Designing a minibinder against ClpS

The target is the ATP-dependent Clp protease adapter protein ClpS.

Target sequence: MTERKHDDTGVEEGTGLATKTRPATKKPSLYRVLLLNDDYTPMEFVVEVLARIFRKSPEDAARIMLHVHQNGVGMCGVYTYEVAETKVAQVMDAARRAQHPLQCTMEKE

Starting binder sequence: MKFRDFIVAIFKIYREAHEYLVEEEGLSKEEVAEIFAGVLKNLIEAVEGNSPLATTFRNLLKKLLKVAEENPGGLLEAIEEAEEIAKTLPQ

Folding the sequences together gives this model.
């Protein structure tokens, strides 16, 4: 039986006073940010959100909105945890200020 | 927003975008049609299912794509026609 070995000891990281450089070996978890469909939020507001907060082109914004209408929810982007949280907060704040019921959530990819 | 209302809104936005690009940005009708051809191809691929509304929407988009590719000068009129057709769709 061929075995796999992984040298995973704490000694490689931060030992002693000497500075030690290690290649990063793990990728951060990614999160998808989602918009939910509703009957009341104007399309123009959703397009503005997709352009301003998610930096989508007009054509990508239309495709995302079509997907939201067809499936009830659509993915706006994939980010690290903290960036995804920021995006959700930005959308919810913008919707509240504009008095729209638009909902935005995130989930682990 | 209901799917029928989304369809109407898309064509309204396309009409206004075409008017803006020609009138305010000074693009030629050919330049605008080239932009719309790319946008329309992508949206056509995104339309799912075979409901009457989805089928009609896909067919309207395909008609606009053909105009954009073969008769750029007629694209605005075709968008206006698509918008009017969409307004007749059931809610």
């Amino acid at each position: 039986m061929t075995e796999r070995k992984h040298d995973d000891t704490g000694v490689e990281e931060g030992t002693g006073l000497a500075t030690k450089t290690r290649p990063a070996t793990k990728k951060p978890s990614l999160y998808r940010v989602l918009l939910l469909n509703d009957d009341y939020t104007p399309m123009e507001f959703v397009v503005e959100v997709l352009a301003r907060i998610f930096r989508k082109s007009p054509e990508d914004a239309a495709r995302i909105m079509l997907h939201v209408h067809q499936n009830g929810v659509g993915m706006c982007g994939v980010y690290t945890y903290e960036v995804a949280e920021t995006k959700v907060a930005q959308v919810m704040d913008a919707a509240r200020r504009a008095q729209h019921p638009l909902q935005c959530t995130m989930e682990k990819e | 927003m209901k799917f029928r209302d989304f369809i109407v809104a898309i064509f309204k936005i396309y009409r206004e975008a075409h008017e803006y690009l020609v009138e305010e940005e000074g693009l030629s009708k050919e330049e605008v049609a080239e932009i719309f051809a790319g946008v329309l191809k992508n949206l056509i691929e995104a339309v799912e299912g075979n409901s009457p509304l989805a089928t009609t929407f896909r067919n309207l988009l395909k008609k606009l794509l053909k105009v954009a590719e073969e008769n750029p000068g007629g694209l605005l009129e075709a968008i206006e026609e698509a918008e009017e057709i969409a307004k007749t769709l059931p809610q």

Every structure here is predicted, and every binding outcome is inferred from those predictions rather than measured.

What happens when F3D puts an acidic side chain in the binder's first helix? The starting design, our baseline, has no reliable placement on ClpS, so F3 has no contacts we can name. Predicted affinity decreases. The variant cannot be placed with confidence either, so contacts do not explain the loss.

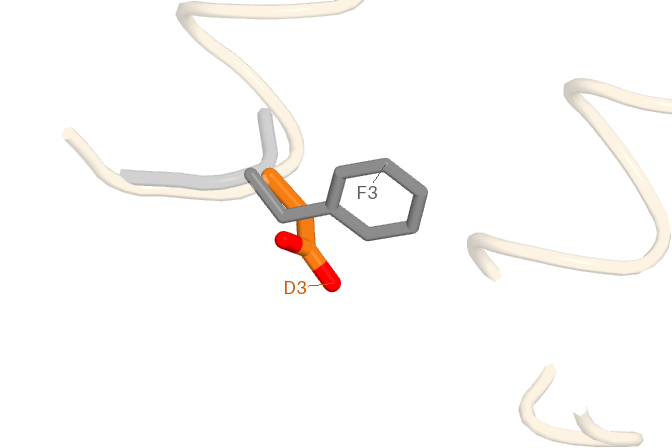
F3D, with the old binder overlaid on the new pose, the old side chain gray and the new one orange; target residues, blue in close-ups, are too distant to appear. The close-ups each come from a single predicted structure, whose polar contacts are dashed; the text goes by what most predictions agree on, which may be fewer bonds.

Would a larger ring help in the same helix, as in F6W? The partners of binder F6 are likewise unknown. This design is a poorer predicted binder. Its docking remains uncertain, so we can only guess that tryptophan is too bulky here.

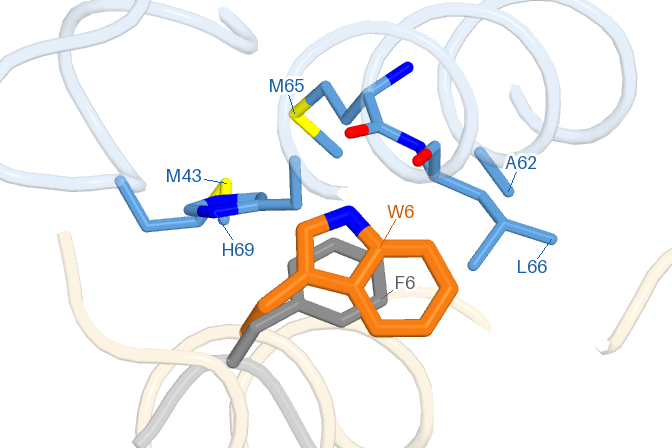
F6W beside target M43, A62, M65, L66 and H69.

What about shrinking a side chain in the third helix, with F57V? Binder F57 has no dependable contacts in the baseline. The result is a predicted loss. No convincing pose emerges, though removing a large ring might weaken the binder's own packing.

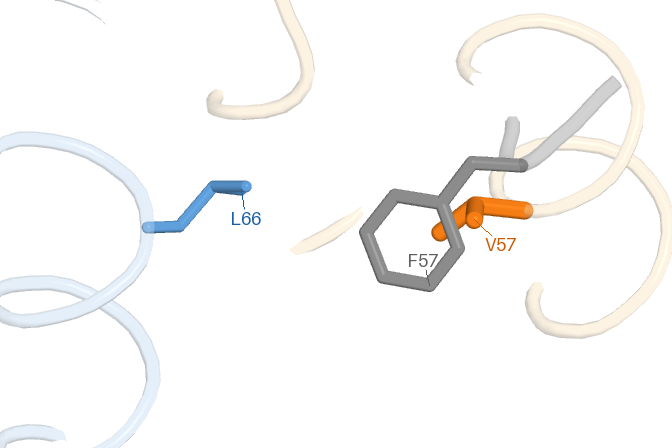
F57V beside target L66.

Does the second helix benefit from an aromatic residue, through N42Y? We cannot say what binder N42 touches. The substitution is predicted to be damaging, and with the tyrosine's partners equally uncertain, the cause stays open.

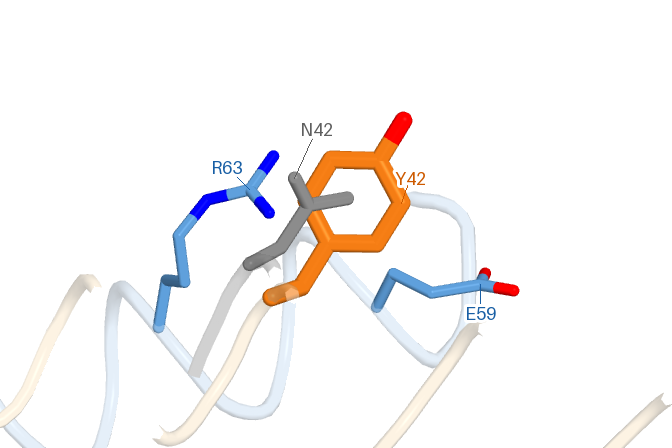
N42Y with target E59 and R63.

How does K63M fare, trading a positive charge for a nonpolar chain in the third helix? Binder K63 has no assignable partner. Predicted affinity falls, and there is again no trustworthy interface to explain why.

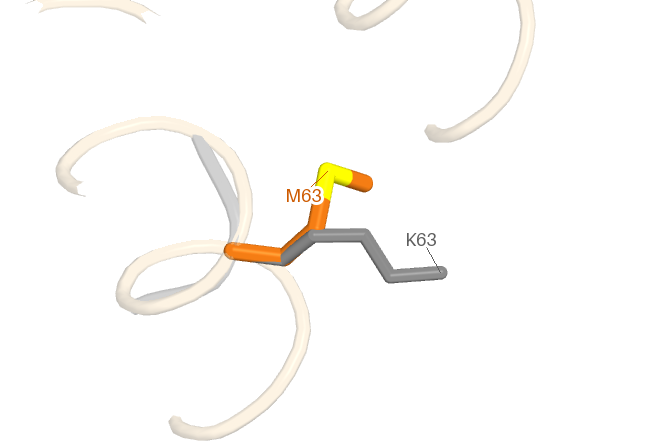
K63M, with the old binder overlaid on the new pose and no target residue in range.

What does I10P do to the first helix? The contacts of binder I10 are also unresolved. The design is a poorer predicted binder and remains without a settled pose. Proline lacks the amide hydrogen that a helix uses for hydrogen bonding, so local distortion is a plausible cause.

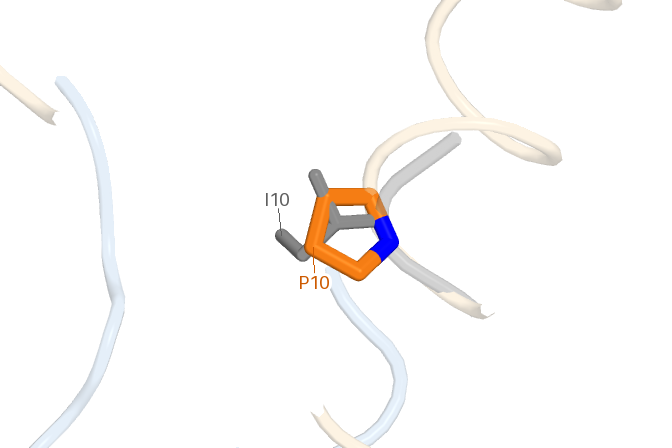
I10P, with the old binder overlaid on the new pose and no target residue near enough to draw.

And if the neighboring methyl group becomes a ring, with A9F? Binder A9 has no established contacts. Predicted affinity increases, and this design becomes the baseline. The binder now docks confidently, with F9 against target M43, E44, V47 and M65. The ring probably covers a largely nonpolar patch that alanine is too small to fill.

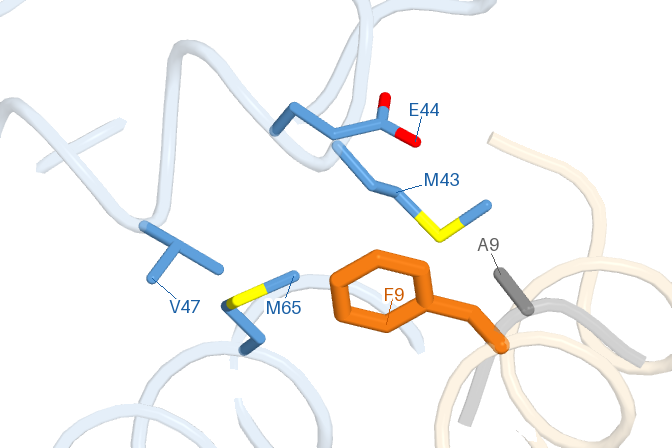
A9F among target M43, E44, V47 and M65.

Does a hydroxyl group matter in a binder loop, as in V47T? Binder V47 only grazes target L66 and Q70. The substitution is predicted to be tolerated, with no clear gain, and is not kept. Threonine grazes the same pair, perhaps because it is shaped like valine. Elsewhere, binder K2 meets target D39 and binder F6 meets target A62, while binder M1 loses its backbone hydrogen bond to target H69.

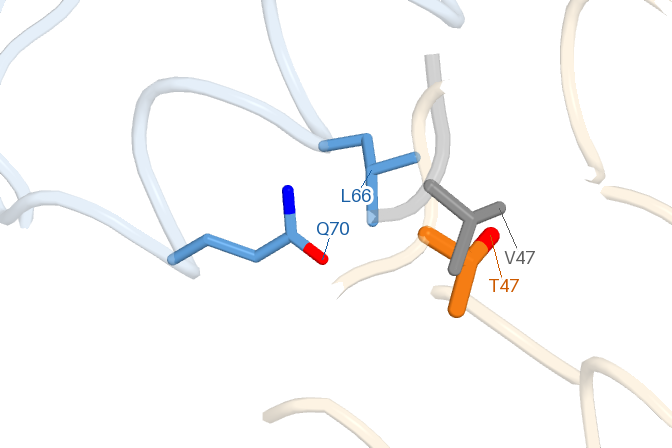
V47T near target L66 and Q70.

Can one ring stand in for another, with F3H? In the baseline, binder F3 rests against target L66 and H69, and its backbone hydrogen bonds to H69. Predicted affinity decreases sharply. The binder no longer docks reliably, which suggests that the smaller, more polar histidine cannot supply the nonpolar contact needed here.

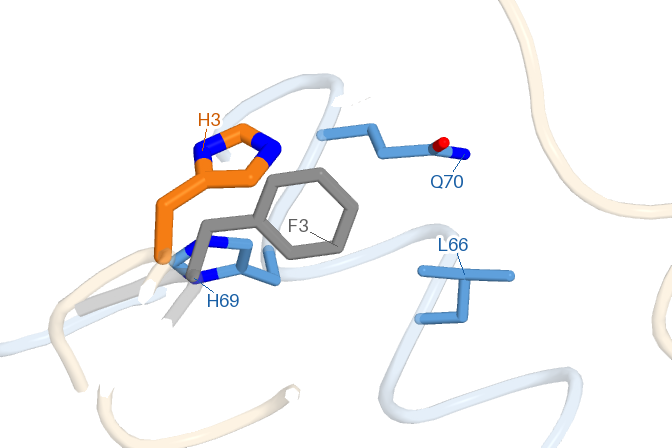
F3H with target L66, H69 and Q70.

How does a flexible amide do there, with F3Q? It replaces the same phenylalanine lying against target L66 and H69. This is another large predicted loss, and the pose again becomes uncertain. Aspartate, histidine and glutamine together point to polarity as the likely problem.

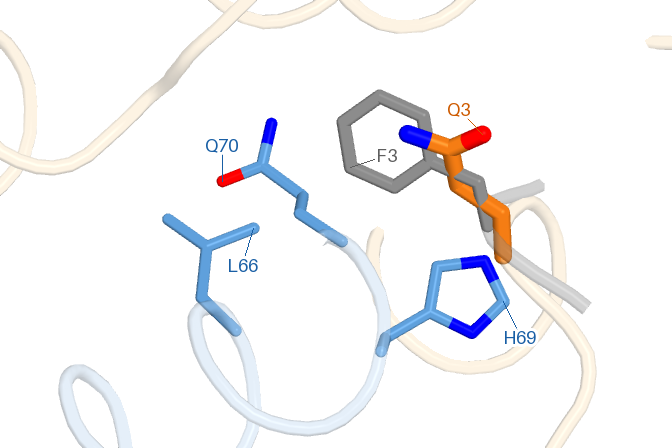
F3Q with target L66, H69 and Q70.

What of F3L, which offers target L66 and H69 an aliphatic chain in place of the ring? Predicted affinity is about unchanged, and the baseline keeps F3. Leucine retains the packing and backbone hydrogen bond with H69, though not the packing with L66, while binder A46 and E48 pick up contacts with target Q70. Nonpolar character seems to matter more here than aromaticity.

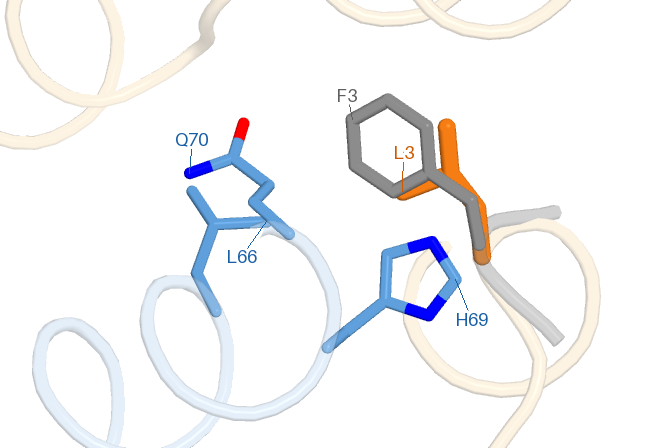
F3L with target L66, H69 and Q70.

Does reversing a charge in the third helix, with E69K, make a difference? Binder E69 has no consistent contact with ClpS. The substitution is predicted to be neutral and is not carried forward. Lysine finds no lasting partner either, so the position probably lies outside the interface.

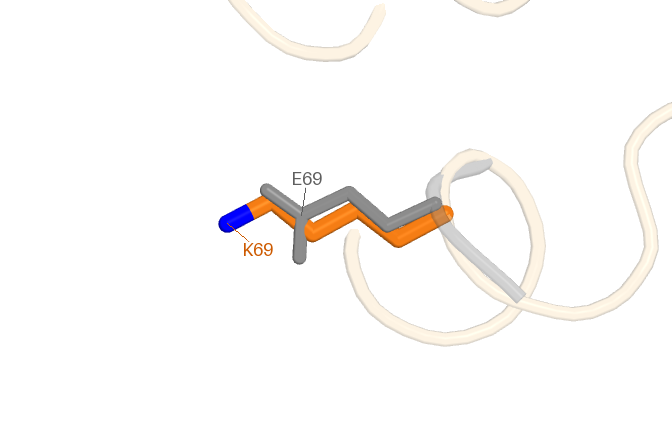
E69K, with no target residue close enough to show.

What follows from F57Q in that same helix? Binder F57 makes only glancing contact with target L66. The design is a far poorer predicted binder, and its placement on ClpS becomes unreliable. So light a contact hardly explains the loss. Since valine also fares worse here, the ring may support the fold that positions the binding helices.

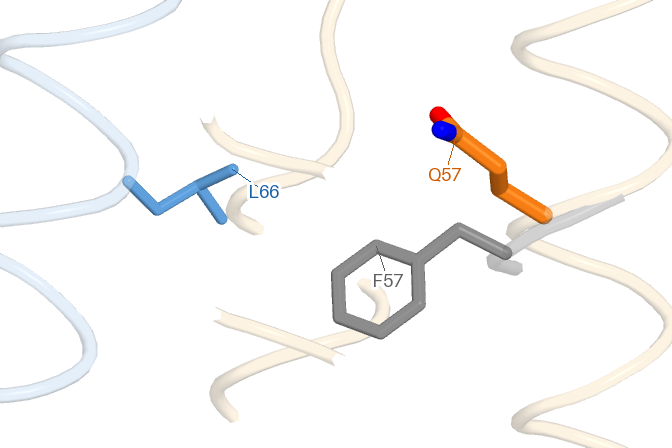
F57Q beside target L66, with the variant overlaid on the earlier design's pose.

How does the second helix respond to V39H? Binder V39 lies against target E59. Predicted affinity holds roughly level, and valine stays. Histidine lies against the same glutamate, suggesting that this spot accepts both polar and nonpolar side chains.

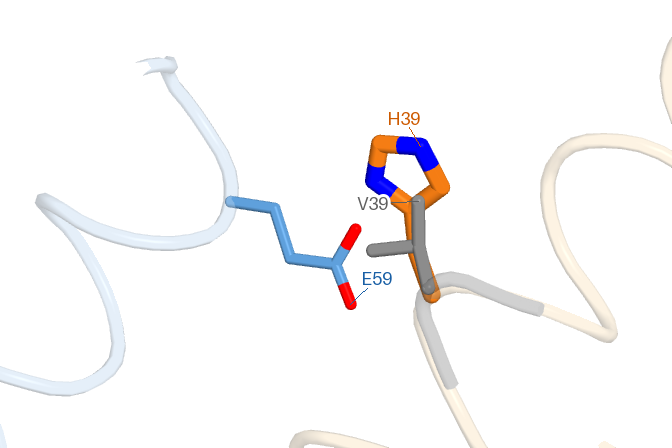
V39H beside target E59.

What if the binder begins with tryptophan, through M1W? In the terminal loop, M1 touches target M43, M65 and H69, and its backbone hydrogen bonds to N37, H69 and the backbone of D38. The modelled interface improves, and M1W joins A9F in the baseline. W1 keeps those packing partners, while its backbone now pairs with those of target D38 and D39 and releases N37 and H69. Binder F6 gains target A62, and binder A46 and E48 engage target Q70, although binder F9 loses target E44 and M65. The broad indole may cover the target's methionines more fully.

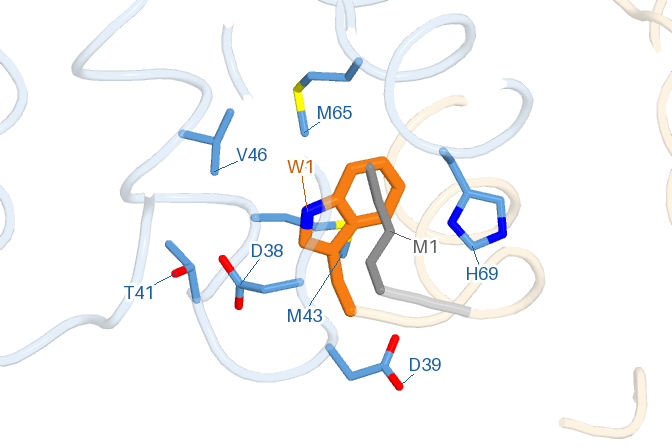
M1W among target D38, D39, T41, M43, V46, M65 and H69.

How does proline fare near the start of the first helix, with F6P? Binder F6 sits against target M43, A62, M65 and L66. The modelled interface deteriorates greatly. Proline keeps A62, M65 and L66 but loses M43, and binder A46 and E48 let go of target Q70. New contacts from binder W1 to target T41, V46 and V68 do not compensate. Lost packing and a strained helix may both contribute.

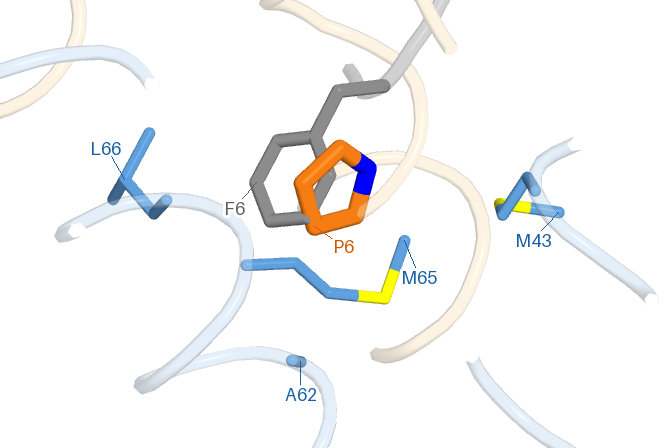
F6P with target M43, A62, M65 and L66.

Would a branched side chain serve a turn further along, with F9I? Binder F9 currently touches target M43 and V47. The result is a predicted loss, so F9 stays. Isoleucine touches M43 and E44 but no longer reaches the target's V47. Alanine and isoleucine both trail phenylalanine, so the ring's reach and breadth probably matter.

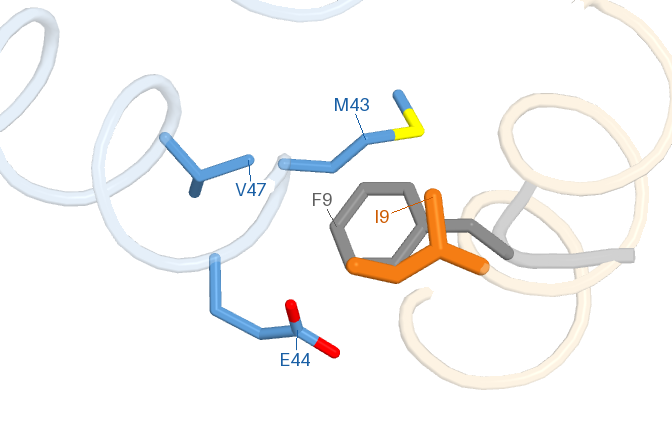
F9I with target M43, E44 and V47.

What does a positive charge do far along the first helix, with L21R? Binder L21 has no persistent target partner. Predicted affinity increases greatly, and L21R enters the baseline. Arginine forms a salt bridge with target E59, and its length and complementary charge likely account for the gain. Binder F9 also regains target E44 and M65, and binder Y14 meets target A62. Meanwhile binder W1 loses its backbone bond to target D38, and binder F3 and F6 stop packing against target H69 and A62, respectively.

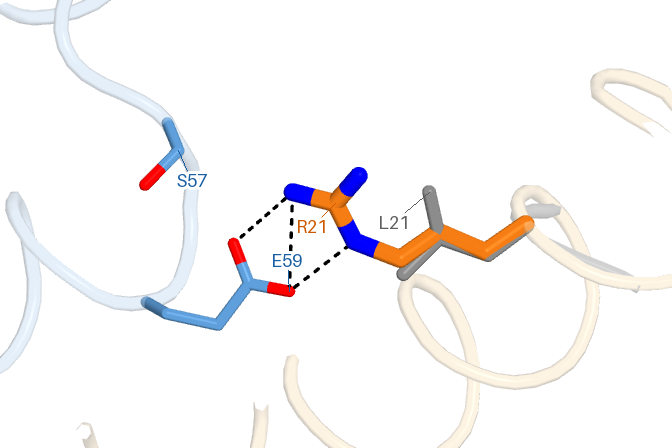
L21R near target S57 and E59, with the old binder overlaid on the new pose.

What happens when F6L exchanges a ring for a smaller aliphatic chain? Binder F6 now contacts target M43, M65 and L66. The substitution is predicted to be strongly advantageous and is kept. Leucine holds those partners and adds target H69. Binder W1 gains packing with target V46 and hydrogen bonds to H69 and the T41 backbone, giving up its H69 packing and its pairing with the D39 backbone. Binder Y14 leaves target A62. Given the losses with tryptophan and proline, a moderately sized, helix-friendly side chain probably seats best here.

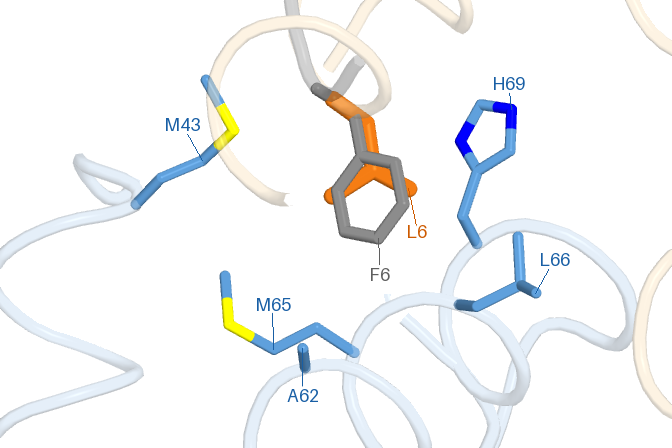
F6L among target M43, A62, M65, L66 and H69.

The best design overall combines M1W, F6L, A9F and L21R. It has a confidently modelled interface and is a far better predicted binder than the start.

Final binder sequence: WKFRDLIVFIFKIYREAHEYRVEEEGLSKEEVAEIFAGVLKNLIEAVEGNSPLATTFRNLLKKLLKVAEENPGGLLEAIEEAEEIAKTLPQ

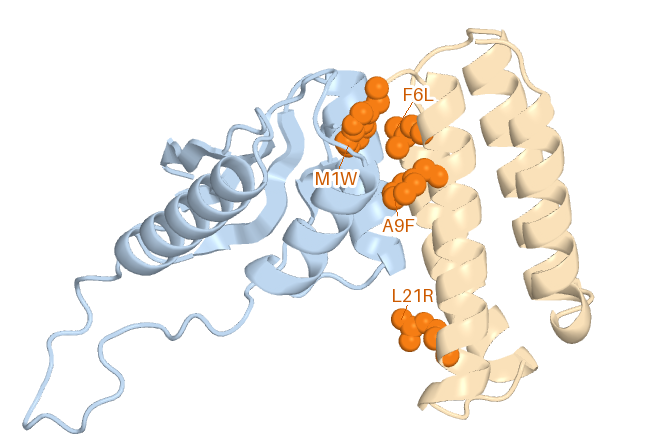
The whole final complex, with the target pale blue, the binder pale orange and the side chains that differ from the start as orange spheres.

So what does ClpS want from a binder? The predictions favor nonpolar side chains gathered around target M43 and M65, each sized to its place: tryptophan at binder position 1, leucine at 6 and phenylalanine at 9. Beside target H69, they favor phenylalanine or leucine at binder position 3. Further along, they favor arginine at binder position 21 to pair with target E59. The final model also has a salt bridge from binder K12 to target E44 and backbone hydrogen bonds from binder A46 and E48 to target Q70, though no substitution tests these directly.

Within the binder, the predictions argue against polar residues at position 3, tryptophan at 6, alanine or isoleucine at 9, and proline in the first helix. They also favor keeping phenylalanine at 57, where even a residue with little target contact appears to help hold the design together.